Side-chain recognition between a nanobody and a PfkB family kinase

The target is a PfkB family carbohydrate kinase from Desulfosarcina, possibly a single domain of it: MKESQLQTESEILGFCEQIHSRGISYVLVSRGKAGLLLSSVEQRIKAVAPPVEVDSTVGAGDSVVGGFVLGHSRGKDLADCMRLACAAGTATAQTPGTGLCHRADVEAILPRVDLSKV

The starting binder is a nanobody of 123 residues: QVQLVESGGGLAKPGGSLRLSCVATGTTSLSFIYGWYRQAPGKDRELVAEIFGRKPTNYADSVKGRFTISRDDAKNAVYLQMSDLKSEDTAVYYCNILSAESMNFVYFLRHYWGQGTRVTVSS

Co-folded model of the target and the binder:
Amino acid sequence: MKESQLQTESEILGFCEQIHSRGISYVLVSRGKAGLLLSSVEQRIKAVAPPVEVDSTVGAGDSVVGGFVLGHSRGKDLADCMRLACAAGTATAQTPGTGLCHRADVEAILPRVDLSKV
Amino acid sequence: QVQLVESGGGLAKPGGSLRLSCVATGTTSLSFIYGWYRQAPGKDRELVAEIFGRKPTNYADSVKGRFTISRDDAKNAVYLQMSDLKSEDTAVYYCNILSAESMNFVYFLRHYWGQGTRVTVSS
């Protein structure tokens, strides 16, 4: 899959539909400043974090997945999982060097994440 | 391909103990959650315990104080220590992983299930 082939939300969602038919439960797409896109069989959710001063994107994707999975383990609905994923990824992106997100930073960003249905 | 193999089930008397094991192969660095679920005859599968990384995150109310989930990273294994067993604990117990695979900026998450190990608690 090439990045240039999945630039629009419509193209991304079309691809995700094919992937879900193969048994994939969730697809998370990080679009940088455009935020996160979640696809599941039943739901499509977009999450956009507030602007932050980006230090490094190293580890931001892992923090996104970690946040999503943490919310899932706590029994949260997909919207809350997306909020946590977006906040964790954003917190890591503003963290100096190769550092990963801190709990306090995640908690501060959480209420500022905008969610919308796609 | 992620594969999960459960073991340690069997017959126990009330008040007894069993230790379930689940060994995973084919996991990635994005395999954060291991869990134990159970299904009694005629009932829906229910969560028993979950562990995120090395930290337990959930226990069903019916097993709190009696069951302990733990993980051994070196063996890529997760355990369920069951103590003070009761007849209502009789079920098939399933290991589960929520695991991700990545391709650049896209993450594909899938639940993987073992085939189950039977636990029977009876006089």
């Amino acid at each position: 899959m090439k990045e240039s082939q999945l630039q629009t939300e419509s193209e991304i969602l079309g691809f995700c539909e094919q992937i879900h038919s193969r048994g994939i439960s969730y697809v998370l797409v990080s679009r940088g400043k455009a935020g996160l896109l979640l696809s599941s069989v039943e739901q499509r959710i977009k999450a956009v974090a507030p602007p932050v001063e980006v230090d490094s994107t190293v580890g931001a994707g892992d923090s996104v997945v970690g946040g999503f999975v943490l919310g899932h383990s706590r029994g949260k609905d997909l919207a809350d999982c997306m909020r946590l994923a977006c906040a964790a990824g954003t917190a890591t992106a503003q963290t100096p060097g190769t550092g990963l997100c801190h709990r306090a930073d995640v908690e501060a960003i959480l209420p500022r994440v905008d969610l919308s249905k796609v | 391909q992620v594969q999960l193999v459960e073991s340690g089930g069997g017959l126990a008397k009330p008040g007894g103990s069993l230790r379930l094991s689940c060994v995973a192969t084919g996991t990635t660095s994005l395999s954060f959650i291991y869990g134990w679920y159970r299904q009694a005859p005629g009932k829906d599968r229910e969560l028993v315990a979950e562990i995120f990384g090395r930290k337990p995150t959930n226990y069903a109310d019916s097993v709190k104080g009696r069951f302990t989930i733990s993980r051994d990273d070196a063996k890529n294994a997760v355990y369920l220590q069951m103590s003070d067993l009761k007849s209502e604990d009789t079920a098939v117990y399933y290991c589960n992983i929520l695991s991700a695979e990545s391709m650049n900026f896209v993450y594909f998450l899938r639940h993987y299930w073992g085939q189950g190990t039977r636990v029977t608690v009876s006089s």

Numbering is sequential along each chain and follows no antibody scheme. The target site comprises a strand from Ser25 to Ser30, the loop from Arg22 to Ile24, and helical surfaces bearing Phe15, Ile19 and residues between Gly61 and Arg74. All structures and effects on binding are computed predictions, not measurements. The starting nanobody, which cannot be placed on the target with confidence, is the first running best.

The first step combines F52L in CDR2 with L98P and F105L in CDR3, and predicted binding is weaker. Two aromatic rings give way to leucine, and proline restricts the backbone. Neither design has a dependable pose, so contacts cannot explain the loss, and the substitutions are dropped.

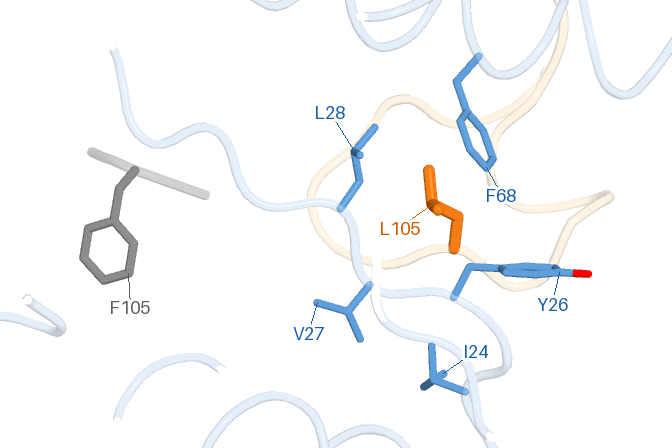
F105L near target Ile24, Tyr26, Val27, Leu28 and Phe68, with the old binder laid onto the new pose, the old side chain gray, the new one orange and target residues blue. Dashes in these pictures mark polar contacts in a single prediction; the text follows the consensus of the predictions, so the two can differ.

N58T, in CDR2, leaves predicted binding about the same. The short, branched threonine only grazes target Ser73, apparently too little to matter, and Asn58 stays.

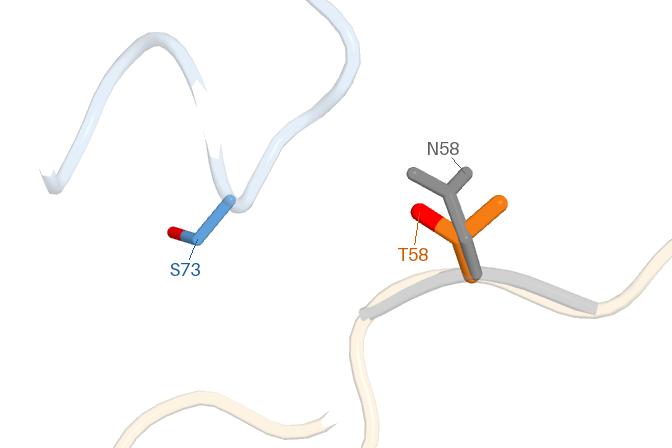
N58T beside target Ser73, with the old binder laid onto the new pose.

With F105W, Y107R and H111T, all in CDR3, predicted binding weakens. The loop gains a larger ring and a positive charge and loses an imidazole. Its placement remains uncertain, leaving the cause open, and the running best stands.

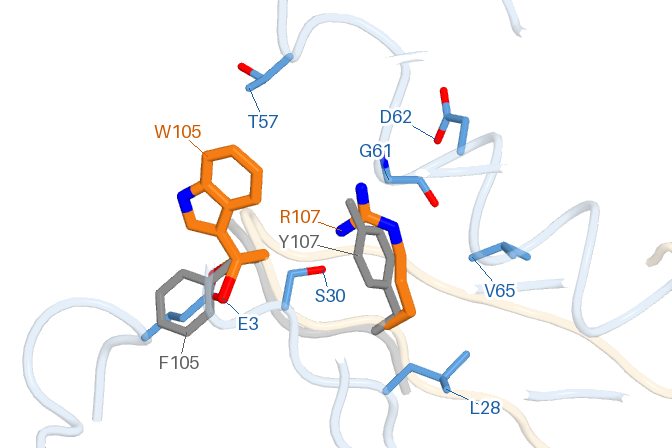
Y107R and F105W with target Leu28, Ser30, Gly61, Asp62 and Val65.

The next step pairs E50D in CDR2 with F105Y and L109Y in CDR3, giving weaker predicted binding. An acidic side chain shortens and two hydrophobic ones become phenols, but there are no reliable contacts to interpret. None is kept.

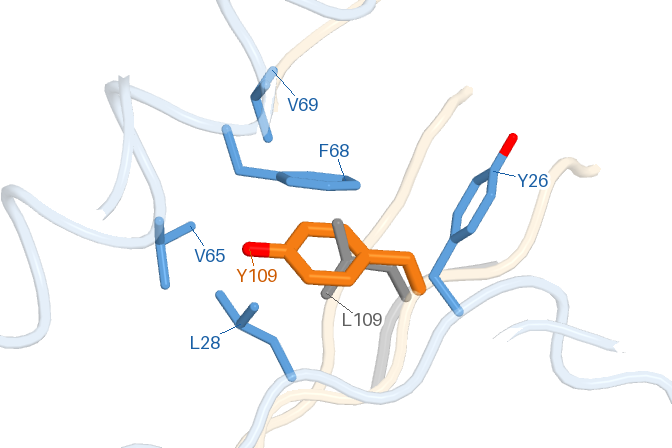
L109Y among target Tyr26, Leu28, Val65, Phe68 and Val69.

F52Q alone makes no appreciable difference to predicted binding. Exchanging this CDR2 ring for a polar amide leaves the pose unresolved, and Phe52 remains.

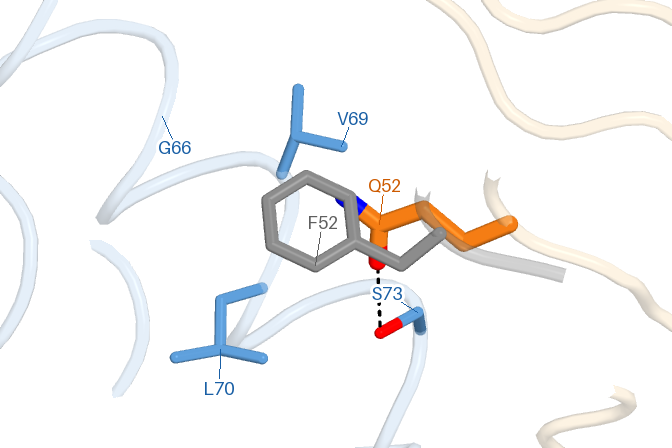
F52Q near target Gly66, Val69, Leu70 and Ser73.

When N58T is joined by Y107F and L109F, predicted binding is again essentially unchanged. Position 107 loses its hydroxyl and position 109 becomes aromatic, yet no convincing binding arrangement emerges. The starting design is still the running best.

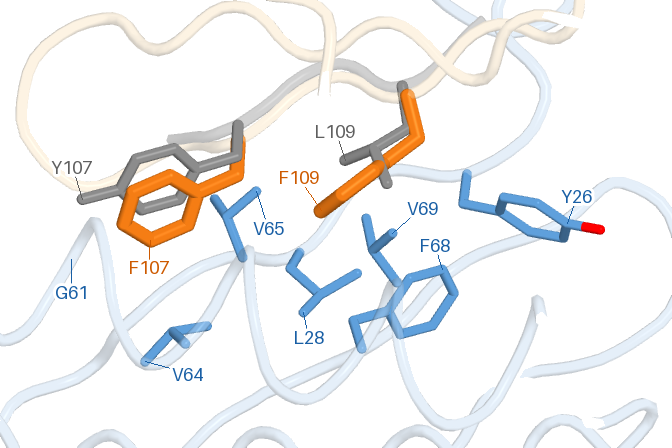
L109F and Y107F with target Tyr26, Leu28, Val65 and Phe68.

E50H with L109S makes predicted binding weaker. The pair removes a negative charge from CDR2 and hydrophobic bulk from CDR3. Without a trustworthy pose the two effects cannot be told apart, and both substitutions are discarded.

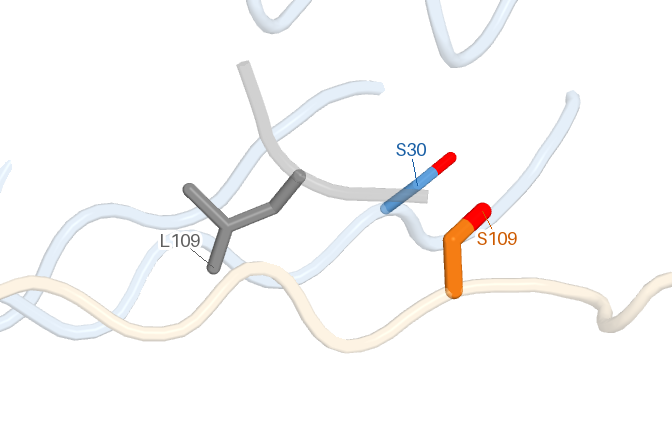
L109S and target Ser30, with the old binder laid onto the new pose.

F105N on its own gives stronger predicted binding and becomes the running best. Where Phe105 had no assignable partner, Asn105 rests against target Ser30. The two backbones hydrogen-bond, and the asparagine side chain also bonds to the Ser30 backbone. A small amide probably suits this end of the strand because it can satisfy exposed peptide groups, as a phenyl ring cannot. The nanobody now has a defined pose, with CDR3 running antiparallel to the target strand.

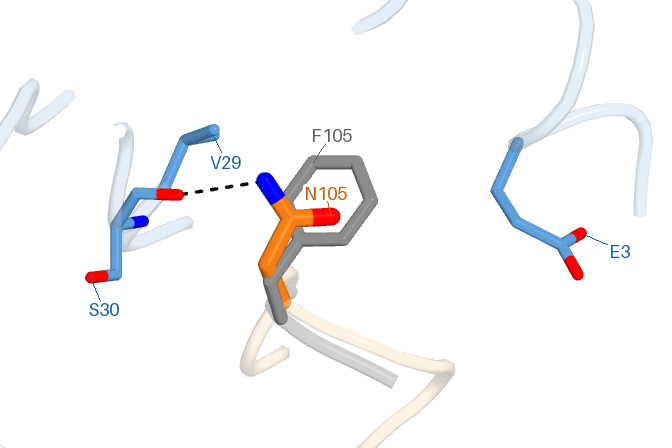
F105N with target Glu3, Val29 and Ser30.

Adding V106H, R110M and H111F to this design weakens predicted binding. Beforehand, binder Val106 lies against target Val29, Arg110 hydrogen-bonds to the backbone of target Arg22 while contacting Gly23 and Ile24, and His111 brushes target Ser25 and His72. Afterwards the pose is no longer reliable. A polar ring facing valine and the loss of the arginine's hydrogen bond are both plausible causes, and the set is rejected.

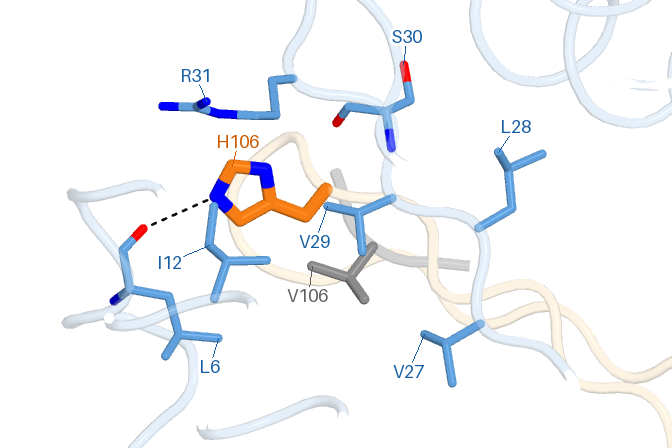
V106H near target Leu6, Ile12, Val27 and Val29.

L98D and F108P together make predicted binding much weaker. Binder Leu98 had contacted target Val69, and Phe108 had nestled among target Phe15, Ile19, Ile24 and Val27. The defined pose disappears. Aspartate brings a charge to a nonpolar contact, while proline removes the ring and lacks the backbone NH used in strand pairing. Either could be responsible, and neither is retained.

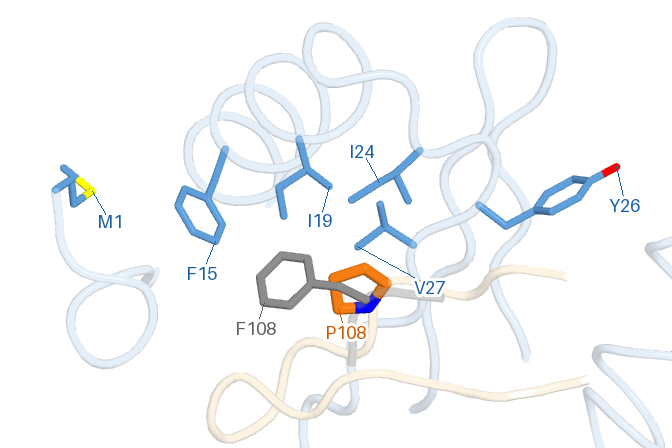
F108P with target Phe15, Ile19, Ile24 and Val27.

The next step brings F52L, L98F and L109F, and predicted binding is stronger. Binder Phe109 keeps the leucine's backbone hydrogen bonds to target Ser25 and Tyr26 and its contacts with Tyr26, Leu28 and Phe68, while also reaching Val65. Position 98 shifts from target Val69 to the rings of Tyr26 and His72. Leu52 only skims target Val69 and Ser73, where Phe52 had pressed against Val69. Fuller coverage by the new rings may explain the gain, though no substitution is isolated. F52L and L109F appeared earlier without benefit, in designs lacking Asn105, so context may matter. All three enter the running best.

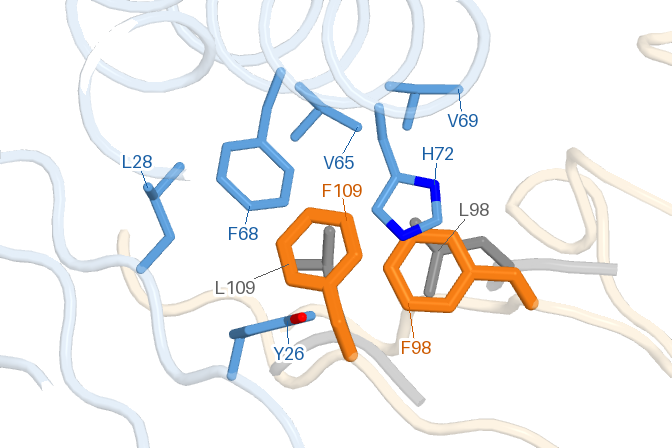
L109F and L98F among target Tyr26, Leu28, Val65, Phe68, Val69 and His72.

P56D with V106I also strengthens predicted binding, and both are carried forward. In CDR2, Pro56 had no lasting partner, whereas Asp56 forms a salt bridge with target Arg74. Ile106 keeps the valine's contact with target Val29, using a slightly larger branched side chain. Binder Tyr107 meanwhile loses its packing against target Leu28 and Gly61. The charge pair is the most visible gain, but its share cannot be separated from that of the isoleucine.

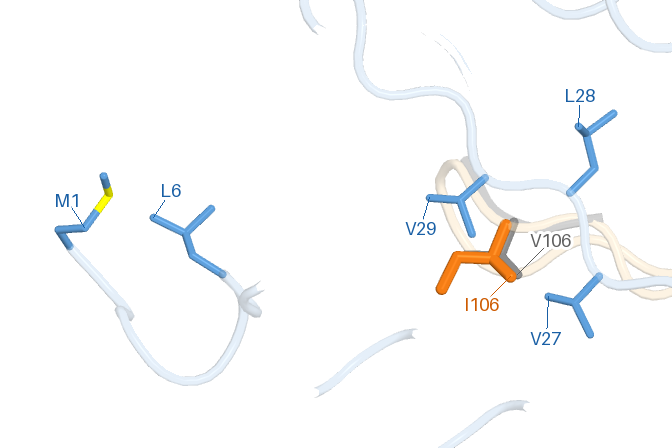
V106I near target Met1, Leu6, Val27 and Val29.

With A100L and Y107F, predicted binding is far weaker. Binder Leu100 meets target Val65, where alanine had no steady contact. Phe107 retains the backbone hydrogen bond to target Leu28 and the contact with Val65, and adds packing against Leu28 and Gly61. Elsewhere, binder Arg110 gains target Gly23 and Leu52 loses target Leu70. These mostly added contacts do not explain so large a drop, although crowding around Val65 is conceivable. The running best is unchanged.

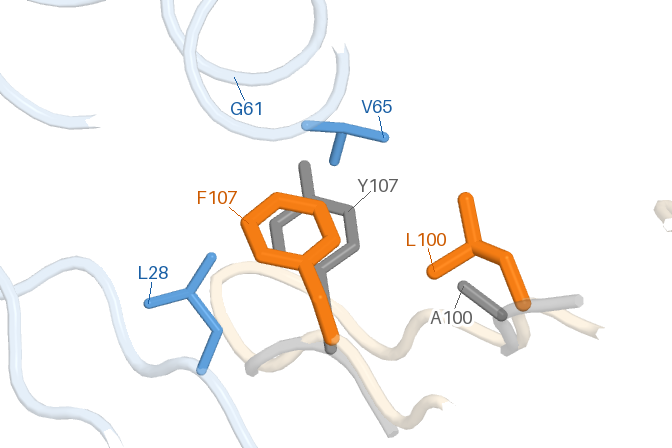
Y107F and A100L with target Leu28, Gly61 and Val65.

Combining R54S and N58T with Y107F yields weaker predicted binding. Position 54 of CDR2 has no stable partner before or after. Thr58 hydrogen-bonds to the backbone of target Ser73, which Asn58 only brushed. Phe107 keeps its backbone bond and spreads from target Val65 onto Leu28, Gly61 and Val64, while binder Leu52 again loses target Leu70. The recurrence casts suspicion on Y107F in this pose, but it is never tried alone and belonged to a neutral combination earlier. The substitutions are set aside.

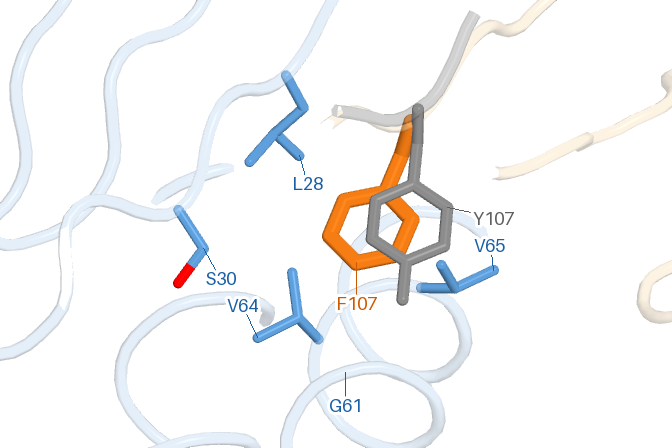
Y107F among target Leu28, Ser30, Gly61, Val64 and Val65.

F108V with F109M leaves predicted binding much weaker. Binder Val108 still touches target Ile24 and Val27 but no longer reaches Phe15 or Ile19. Met109 preserves the backbone bonds and most of the packing, but loses target Val65. New contacts from binder Phe98, Ile106 and Tyr107 to target Val69, Phe15 and Leu28, respectively, do not compensate. The smaller side chains probably underfill the hydrophobic surfaces on either side of the strand, and both phenylalanines stay.

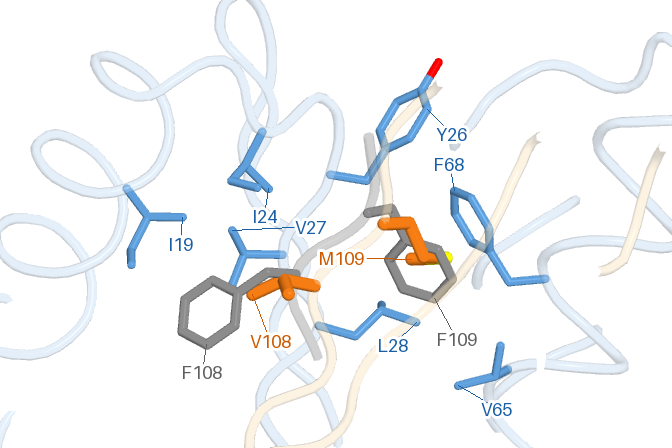
F109M and F108V with target Ile19, Ile24, Tyr26, Val27, Leu28, Val65 and Phe68.

The best design overall carries F52L, P56D, L98F, F105N, V106I and L109F. Its predicted binding is far stronger than that of the start, with moderate confidence in the modelled interface. Its sequence is: QVQLVESGGGLAKPGGSLRLSCVATGTTSLSFIYGWYRQAPGKDRELVAEILGRKDTNYADSVKGRFTISRDDAKNAVYLQMSDLKSEDTAVYYCNIFSAESMNNIYFFRHYWGQGTRVTVSS

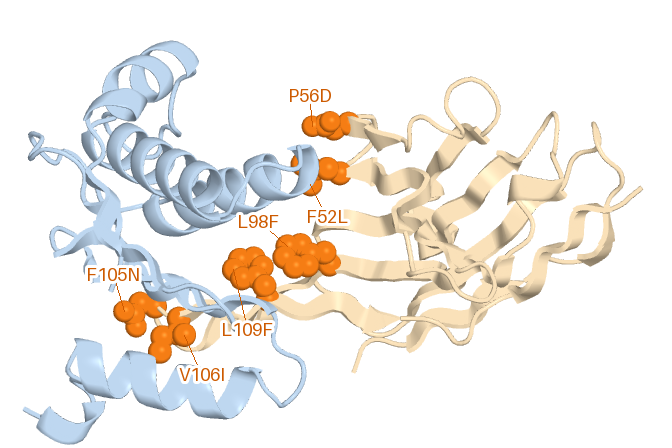
The whole final complex, with the target pale blue, the binder pale orange and side chains that differ from the start as orange spheres.

The predictions favor a binder whose CDR3 pairs with the target strand through backbone hydrogen bonds, from position 105 to Ser30, 107 to Leu28, and 109 to Ser25 and Tyr26. Asparagine at 105 is the only gain traced to a single substitution. Along the loop, the favored side chains are a branched aliphatic at 106 against target Val29, tyrosine at 107 against Val65, phenylalanine at 108 among Phe15, Ile19, Ile24 and Val27, and phenylalanine at 109 over Tyr26, Leu28, Val65 and Phe68. Binder Arg110 adjoins target Ile24.

Around this core, the predictions favor an aromatic ring at 98 against target Tyr26 and His72, and an acidic residue at 56 facing Arg74. Binder Phe32, Ile33 and Leu52 supply nonpolar cover for the target helix around Val69. Changes to avoid, all judged in combinations, are shrinking the rings at 108 and 109, putting proline in the paired segment, placing charged or polar groups at 98 and 106, and enlarging position 100 while removing the Tyr107 hydroxyl. Extra contacts alone do not guarantee stronger predicted binding.